Engineer: Which surface does the binder cover? The target is a replicative helicase loader/inhibitor from Acetobacterium, possibly a single domain of it.

Target sequence: MTKVETTKLLGIIGAMYQSYQVTDEKINIWHLLIKDISFPHAQQALVECLKTSKFPPVAAEIIERAGVIRLIESRMEGSLLDCTGNSIAIKEDERSIYKD

Starting 65-residue minibinder: QKERLIERFAKIAEELPPEDRKLFKEFAEIFIESGKGEKGLIKLLYHFFGDKEEAKRLFREIKED

Predicted structure:
């Protein structure tokens, strides 16, 4: 993700937590740490952090959860494949199962 | 009330690109459940729509319904 996207991610955290300061230093550090994460995965990781903690997440928490999200989506071929029909269509072998 | 507000934000999400809809709905739910007022919710709208005046207009429409 880009530095602009990192700024947006931190802006969401700053909107959620009244005393959270989004400084240029924080933006630079976070970007260095998360530049290889996709923006959608980082946003979803932030959602999950906010659901499970009262406190602003640190970059390590975003990295960890985004990694899990990326792995899950790789196995499911992305979030749009979460519908049951698409998963079945990709691996449709009820007729290919050997039947005695 | 919170459930109504979440529902209205979910309808607004349909105006976003498909990749943003799920994320916007989830952030909106979190912000509303946390008791965020007009300022926080407008900032959320601004982050996704990218236009401050549109964010204010959308929030006004949500509240008036």
């Amino acid at each position: 993700m880009t530095k602009v996207e990192t700024t947006k991610l931190l802006g969401i955290i700053g909107a959620m937590y009244q005393s959270y300061q989004v400084t240029d230093e924080k933006i630079n550090i976070w970007h260095l740490l998360i530049k290889d994460i996709s923006f959608p995965h980082a946003q979803q990781a932030l959602v999950e952090c906010l659901k499970t903690s009262k406190f602003p997440p640190v970059a390590a928490e975003i990295i960890e959860r985004a990694g899990v999200i990326r792995l899950i989506e790789s196995r499911m071929e992305g979030s749009l494949l979460d519908c049951t029909g698409n998963s079945i269509a990709i691996k449709e072998d009820e007729r290919s199962i050997y039947k005695d | 009330q919170k459930e109504r507000l979440i529902e209205r934000f979910a309808k607004i999400a349909e105006e976003l690109p498909p990749e943003d809809r799920k994320l916007f709905k989830e952030f909106a739910e979190i912000f509303i459940e946390s008791g965020k007022g007009e300022k926080g919710l407008i900032k959320l709208l601004y982050h996704f729509f990218g236009d401050k005046e549109e964010a204010k207009r959308l929030f006004r429409e949500i509240k008036e319904d």

Analyst: It covers a largely nonpolar helical patch, including target Ile12, Ala15, Met16, Val47 and Leu50, with lysines and glutamines around the edge. All structures and binding effects here come from evaluating computer models, not from measurement.

Engineer: What does L23W do? Binder Leu23, in helix 2, rests against target Gln43 and Gln44.

Analyst: Predicted affinity is higher, and this becomes the parent sequence. Tryptophan also reaches target Pro40 and Val47 and hydrogen-bonds to Gln43, so its broad ring probably covers this edge better.

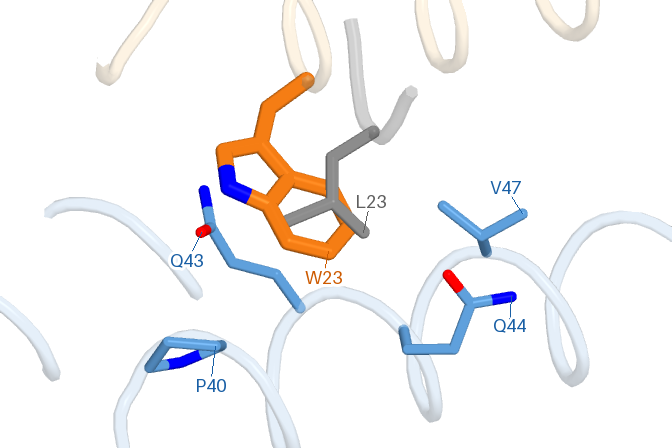
L23W beside target Pro40, Gln43, Gln44 and Val47, with the old side chain gray, the new one orange and target residues blue. Throughout, dashed lines are the polar contacts of just the one model drawn; the discussion ignores those that don't recur across predictions.

Engineer: And K25A? Binder Lys25 has no lasting target contact.

Analyst: Predicted affinity is essentially unchanged, so the parent sequence stays. Alanine makes no steady contact either.

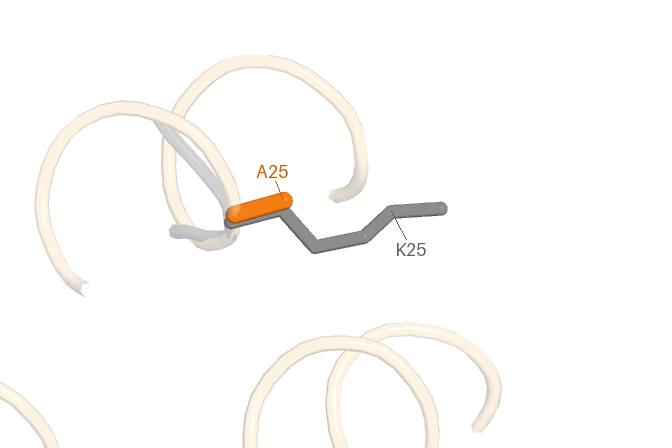
K25A, with no target residue close enough to show.

Engineer: What about F27R/H47F? Binder Phe27 lies against target Ile12, Leu46, Val47 and Leu50. Binder His47, in helix 3, touches target Lys8, Gly11 and Ile12 and hydrogen-bonds to the Lys8 backbone.

Analyst: The pair is strongly disfavored by the calculation and is dropped. No reliable binding arrangement emerges. Burying arginine among nonpolar residues is a plausible cause, though either substitution could contribute.

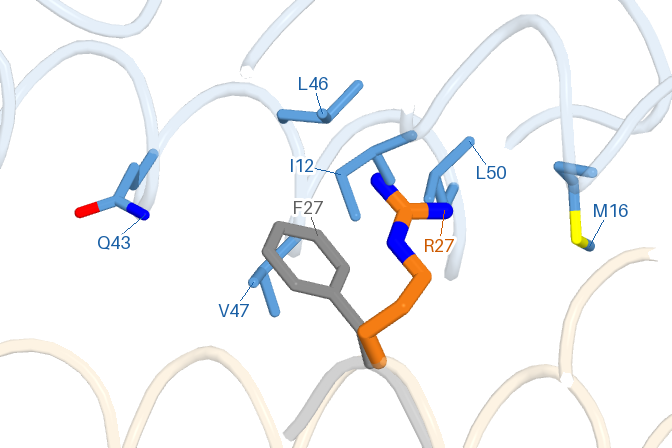
F27R laid onto the parent's pose, near target Ile12, Leu46, Val47 and Leu50.

Engineer: How does K36W fare? Binder Lys36, in a loop, touches target Met16 and hydrogen-bonds to its backbone.

Analyst: It is predicted to destabilize the complex, so lysine stays. The binder's placement becomes uncertain; perhaps the loop cannot accommodate a bulky ring.

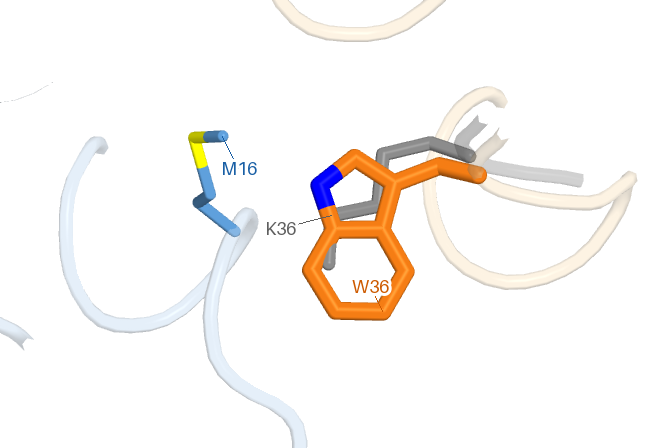
K36W beside target Met16.

Engineer: And F31Y/H47D? Binder Phe31 touches target Ala15 and Met16, while binder His47 sits by target Lys8, Gly11 and Ile12.

Analyst: Predicted affinity is much lower, and neither is kept. The model settles on no trustworthy complex. Both add polar oxygens facing nonpolar surface, where shedding water may be costly.

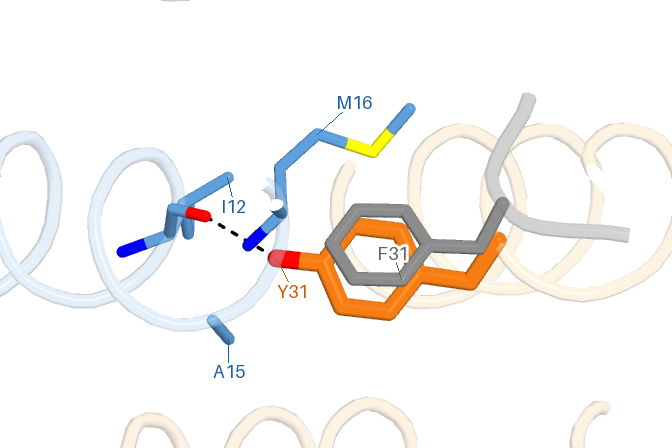
F31Y near target Ile12, Ala15 and Met16.

Engineer: What happens with E26L/I30V? Binder Glu26 touches target Val47, and binder Ile30 touches target Val47, Leu50 and Lys51.

Analyst: The calculation favors the pair, and both enter the parent sequence. Binder Leu26 meets target Val47, while binder Val30 keeps only Leu50 and Lys51. Removing a charge beside valine may help, as may easing crowding, but the effects are not separated.

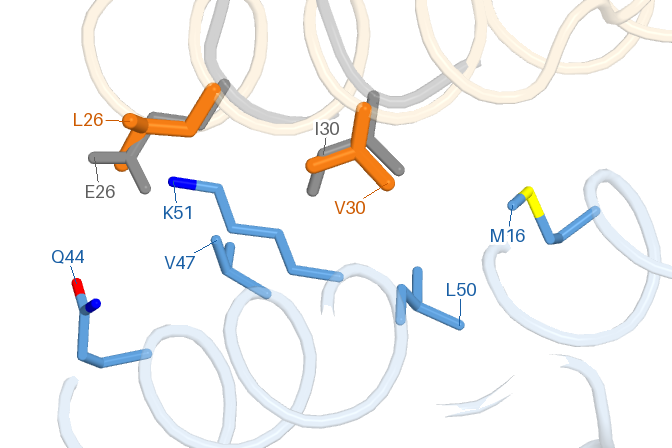
E26L/I30V near target Val47, Leu50 and Lys51.

Engineer: What of F27L, replacing the binder ring against target Ile12, Leu46, Val47 and Leu50?

Analyst: Predicted affinity is lower, so phenylalanine remains. Leucine holds target Ile12 and Val47 but loses Leu46 and Leu50, suggesting it is too small to fill the space.

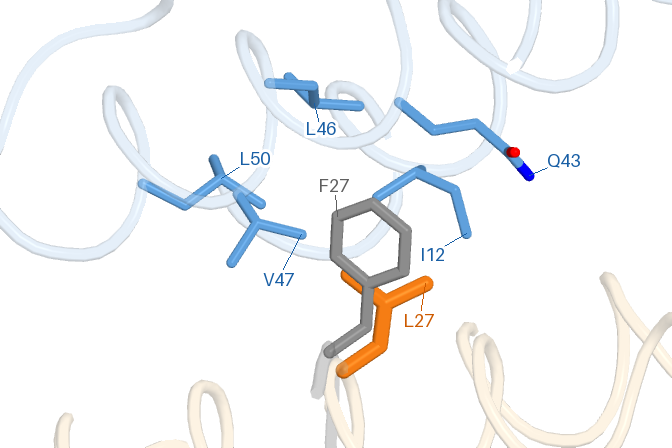
F27L among target Ile12, Leu46, Val47 and Leu50.

Engineer: And H47L? Binder His47 has its hydrogen bond to the target Lys8 backbone and contacts with Lys8, Gly11 and Ile12.

Analyst: This is predicted to stabilize the complex and is carried forward. Leucine loses the hydrogen bond but still covers target Gly11 and Ile12, which probably suit a nonpolar partner. Target Lys8 gains a salt bridge with binder Asp20 and contact with binder Phe48. Meanwhile binder Trp23 loses its hydrogen bond, and binder Leu26 slips from target Val47.

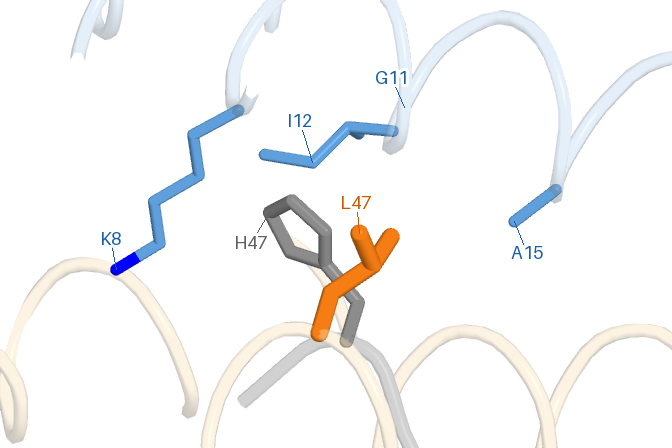
H47L near target Lys8, Gly11, Ile12 and Ala15.

Engineer: How about W23Y/K43I? Binder Trp23 covers target Pro40, Gln43 and Gln44, and binder Lys43 touches target Ala15.

Analyst: The pair is disfavored by the calculation and set aside. Both new residues keep those neighbors, and tyrosine adds a hydrogen bond to the target Pro40 backbone. Binder Phe48 loses target Ile12, but the contacts give no clear explanation.

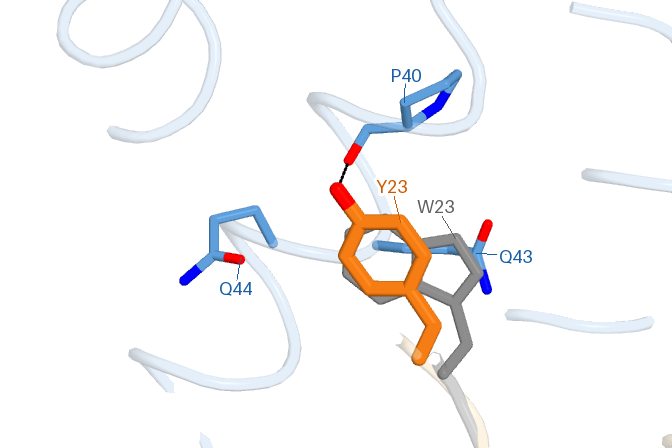
W23Y beside target Pro40, Gln43 and Gln44.

Engineer: And W23L/V30I? Binder Trp23 spans that same edge, and binder Val30 touches target Leu50 and Lys51.

Analyst: Predicted affinity is far lower, so the parent sequence stands. Isoleucine regains target Val47, but leucine retains only target Gln43, and binder Asp20 loses its salt bridge. Losing the ring probably matters, since tryptophan alone outperforms leucine in the earlier trial.

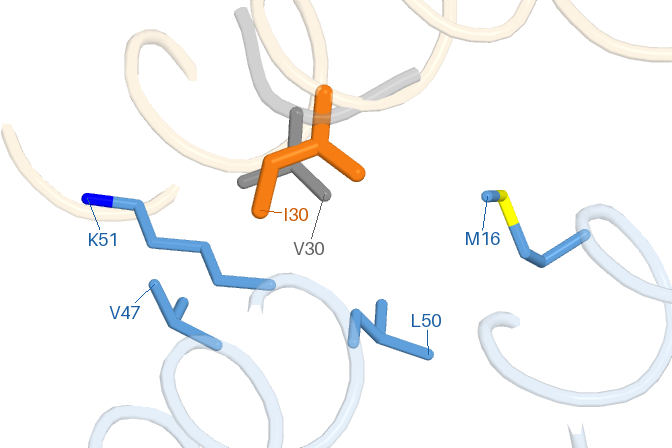
V30I near target Met16, Val47, Leu50 and Lys51.

Engineer: What does F27K/K36R do? Binder Phe27 contacts target Ile12, Gln43, Leu46, Val47 and Leu50, and binder Lys36 hydrogen-bonds to the target Met16 backbone.

Analyst: It is predicted to destabilize the complex severely and is discarded. No dependable docking results. A buried charge at binder position 27 is again the likely problem, though not tested alone.

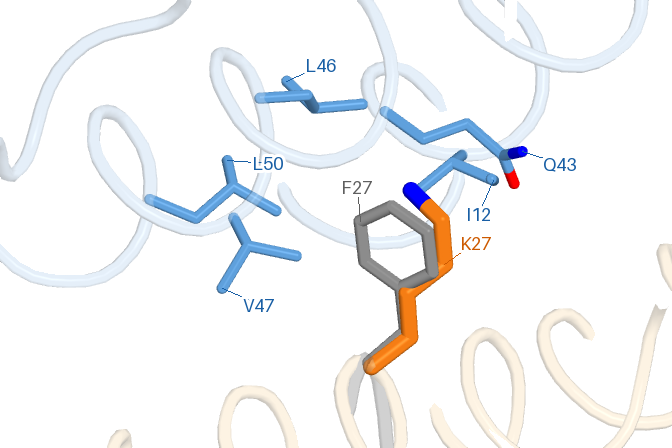
F27K laid onto the parent's pose, near target Ile12, Leu46, Val47 and Leu50.

Engineer: And L26F? Binder Leu26 only grazes target Gln44 and Val47.

Analyst: The calculation disfavors it, so leucine stays. Phenylalanine makes firmer contact with target Val47, which leaves the decline unexplained.

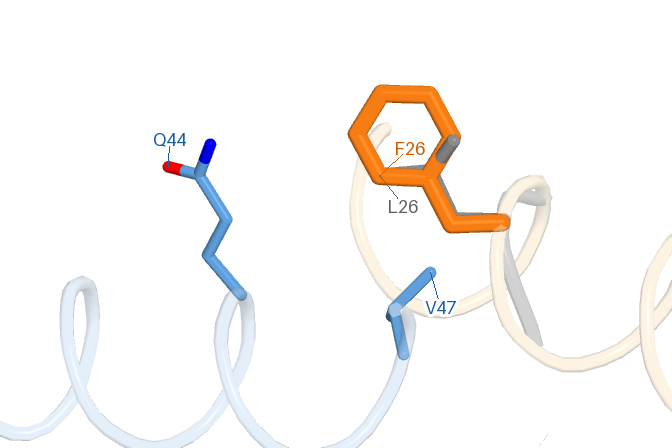
L26F beside target Gln44 and Val47.

Engineer: What about D20N/L47F? Binder Asp20 forms the salt bridge with target Lys8, and binder Leu47 covers target Gly11 and Ile12.

Analyst: Predicted affinity is much lower, and both are rejected. Neutral asparagine hardly reaches target Lys8, and phenylalanine keeps Gly11 but loses Ile12. Lost charge pairing and a poorer fit could each contribute.

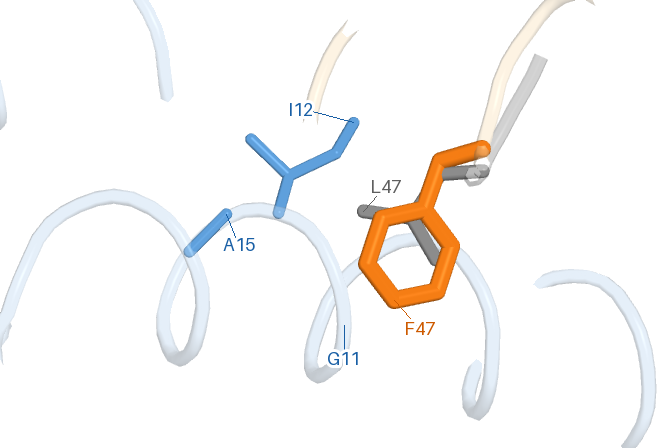
L47F near target Gly11, Ile12 and Ala15.

Engineer: And S34K/K36A? Binder Ser34 brushes target Met16 and Leu50, while binder Lys36 touches Met16 and hydrogen-bonds to its backbone.

Analyst: Together they are predicted to stabilize the complex, and they join the parent sequence. Alanine makes no lasting contact, but binder Lys34 lies along target Met16 and hydrogen-bonds to the backbones of target Leu50 and Ser53. Its reach to the end of that helix may outweigh what is surrendered.

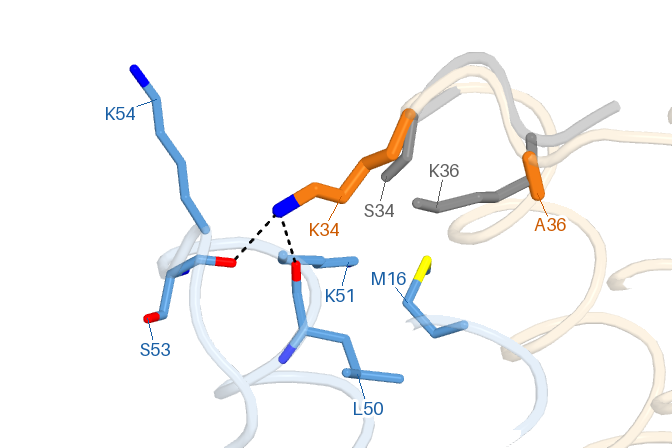
S34K/K36A near target Met16, Leu50 and Ser53.

Engineer: What of E64S/D65N? Neither binder Glu64 nor Asp65 steadily touches the target.

Analyst: Predicted affinity is higher, so both are kept. The new residues also stay clear of the target. Two negative charges leave the binder's tail, but contacts do not explain the gain.

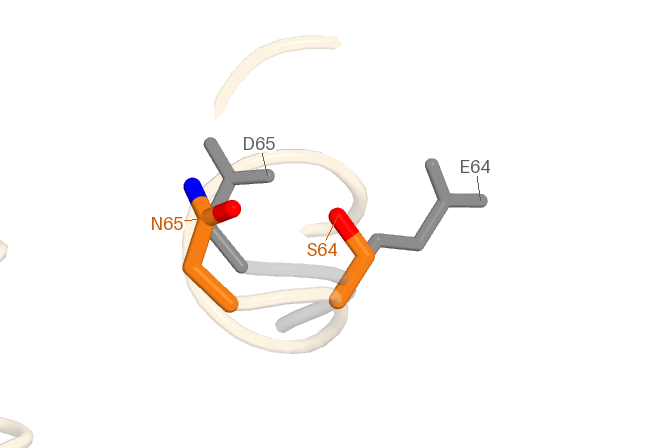
E64S/D65N, with no target residue close enough to show.

Engineer: And L44T? Binder Leu44, in helix 3, lightly touches target Ile12 and Ala15.

Analyst: It is strongly disfavored by the calculation and not adopted. The binder no longer has a well-defined placement. Leucine may support the binder's own core, a job that smaller, more polar threonine would do poorly.

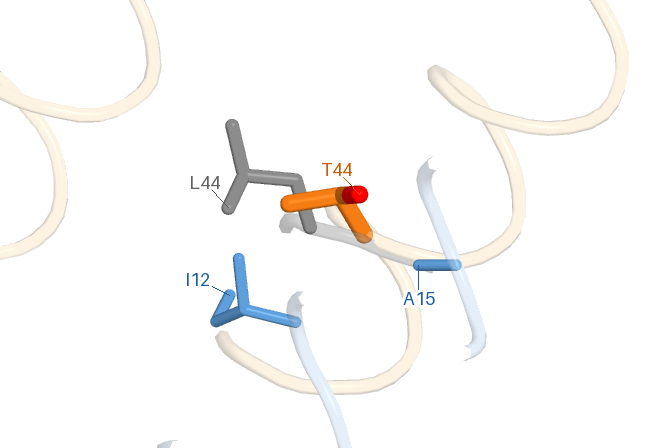
L44T near target Ile12 and Ala15.

Engineer: How does F31H/K34R fare? Binder Phe31 covers target Ile12, Ala15 and Met16. Binder Lys34 touches Met16 and bonds to the target Leu50 and Ser53 backbones.

Analyst: Predicted affinity is far lower, leaving the parent sequence in place. Arginine preserves lysine's contacts. Histidine gains a hydrogen bond to the target Met16 backbone but loses Ile12, and binder Lys43 loses a hydrogen bond to target Gln18. Reduced nonpolar coverage is a plausible cause, though the substitutions are not separated.

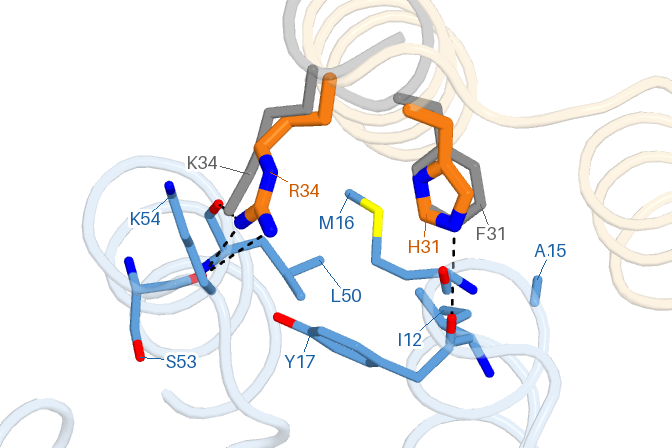
F31H/K34R near target Ile12, Ala15, Met16, Leu50 and Ser53.

Engineer: And F31Y/L44F? Binder Phe31 covers target Ile12, Ala15 and Met16, with binder Leu44 skimming Ile12 and Ala15.

Analyst: The pair is predicted to destabilize the complex greatly and is dropped. Tyrosine retains only target Met16, and phenylalanine just grazes Ala15. The binder's links to target Lys8 through Asp20 and to Gln18 through Lys43 also disappear, suggesting that the added bulk shifts the interface.

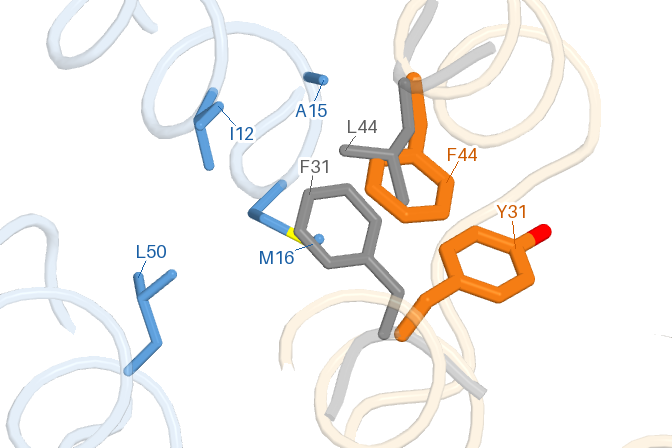
F31Y/L44F near target Ile12, Ala15, Met16 and Leu50.

Engineer: Which design comes out best overall?

Analyst: The one carrying L23W/E26L/I30V/S34K/K36A/H47L/E64S/D65N. Its predicted affinity is far higher than the start's, and its interface is modelled with confidence.

Final sequence: QKERLIERFAKIAEELPPEDRKWFKLFAEVFIEKGAGEKGLIKLLYLFFGDKEEAKRLFREIKSN

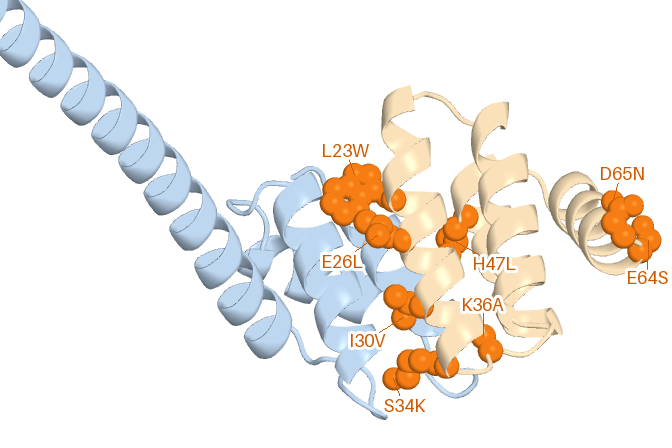
The whole final complex, with the target pale blue, the binder pale orange and side chains that differ from the start as orange spheres.

Engineer: So what does this target want from a binder?

Analyst: The predictions favor a closely fitted nonpolar center. Binder Phe27 and Phe31 cover the patch around target Ile12, Met16 and Leu50, with binder Val30 alongside. Binder Leu47 suits target Gly11 and Ile12, supported by binder Phe48, and binder Trp23 provides a broad ring over target Pro40, Gln43 and Gln44.

At the rim, they favor charged partners: binder Asp20 for target Lys8, binder Lys34 for the target Leu50 and Ser53 backbones, and binder Lys43 for target Gln18. That evidence comes from combined substitutions, so it is less certain.

They argue for keeping leucine at binder position 44, and against charge or a smaller side chain at 27, polar rings at 31, and bulky rings at 26 or 36.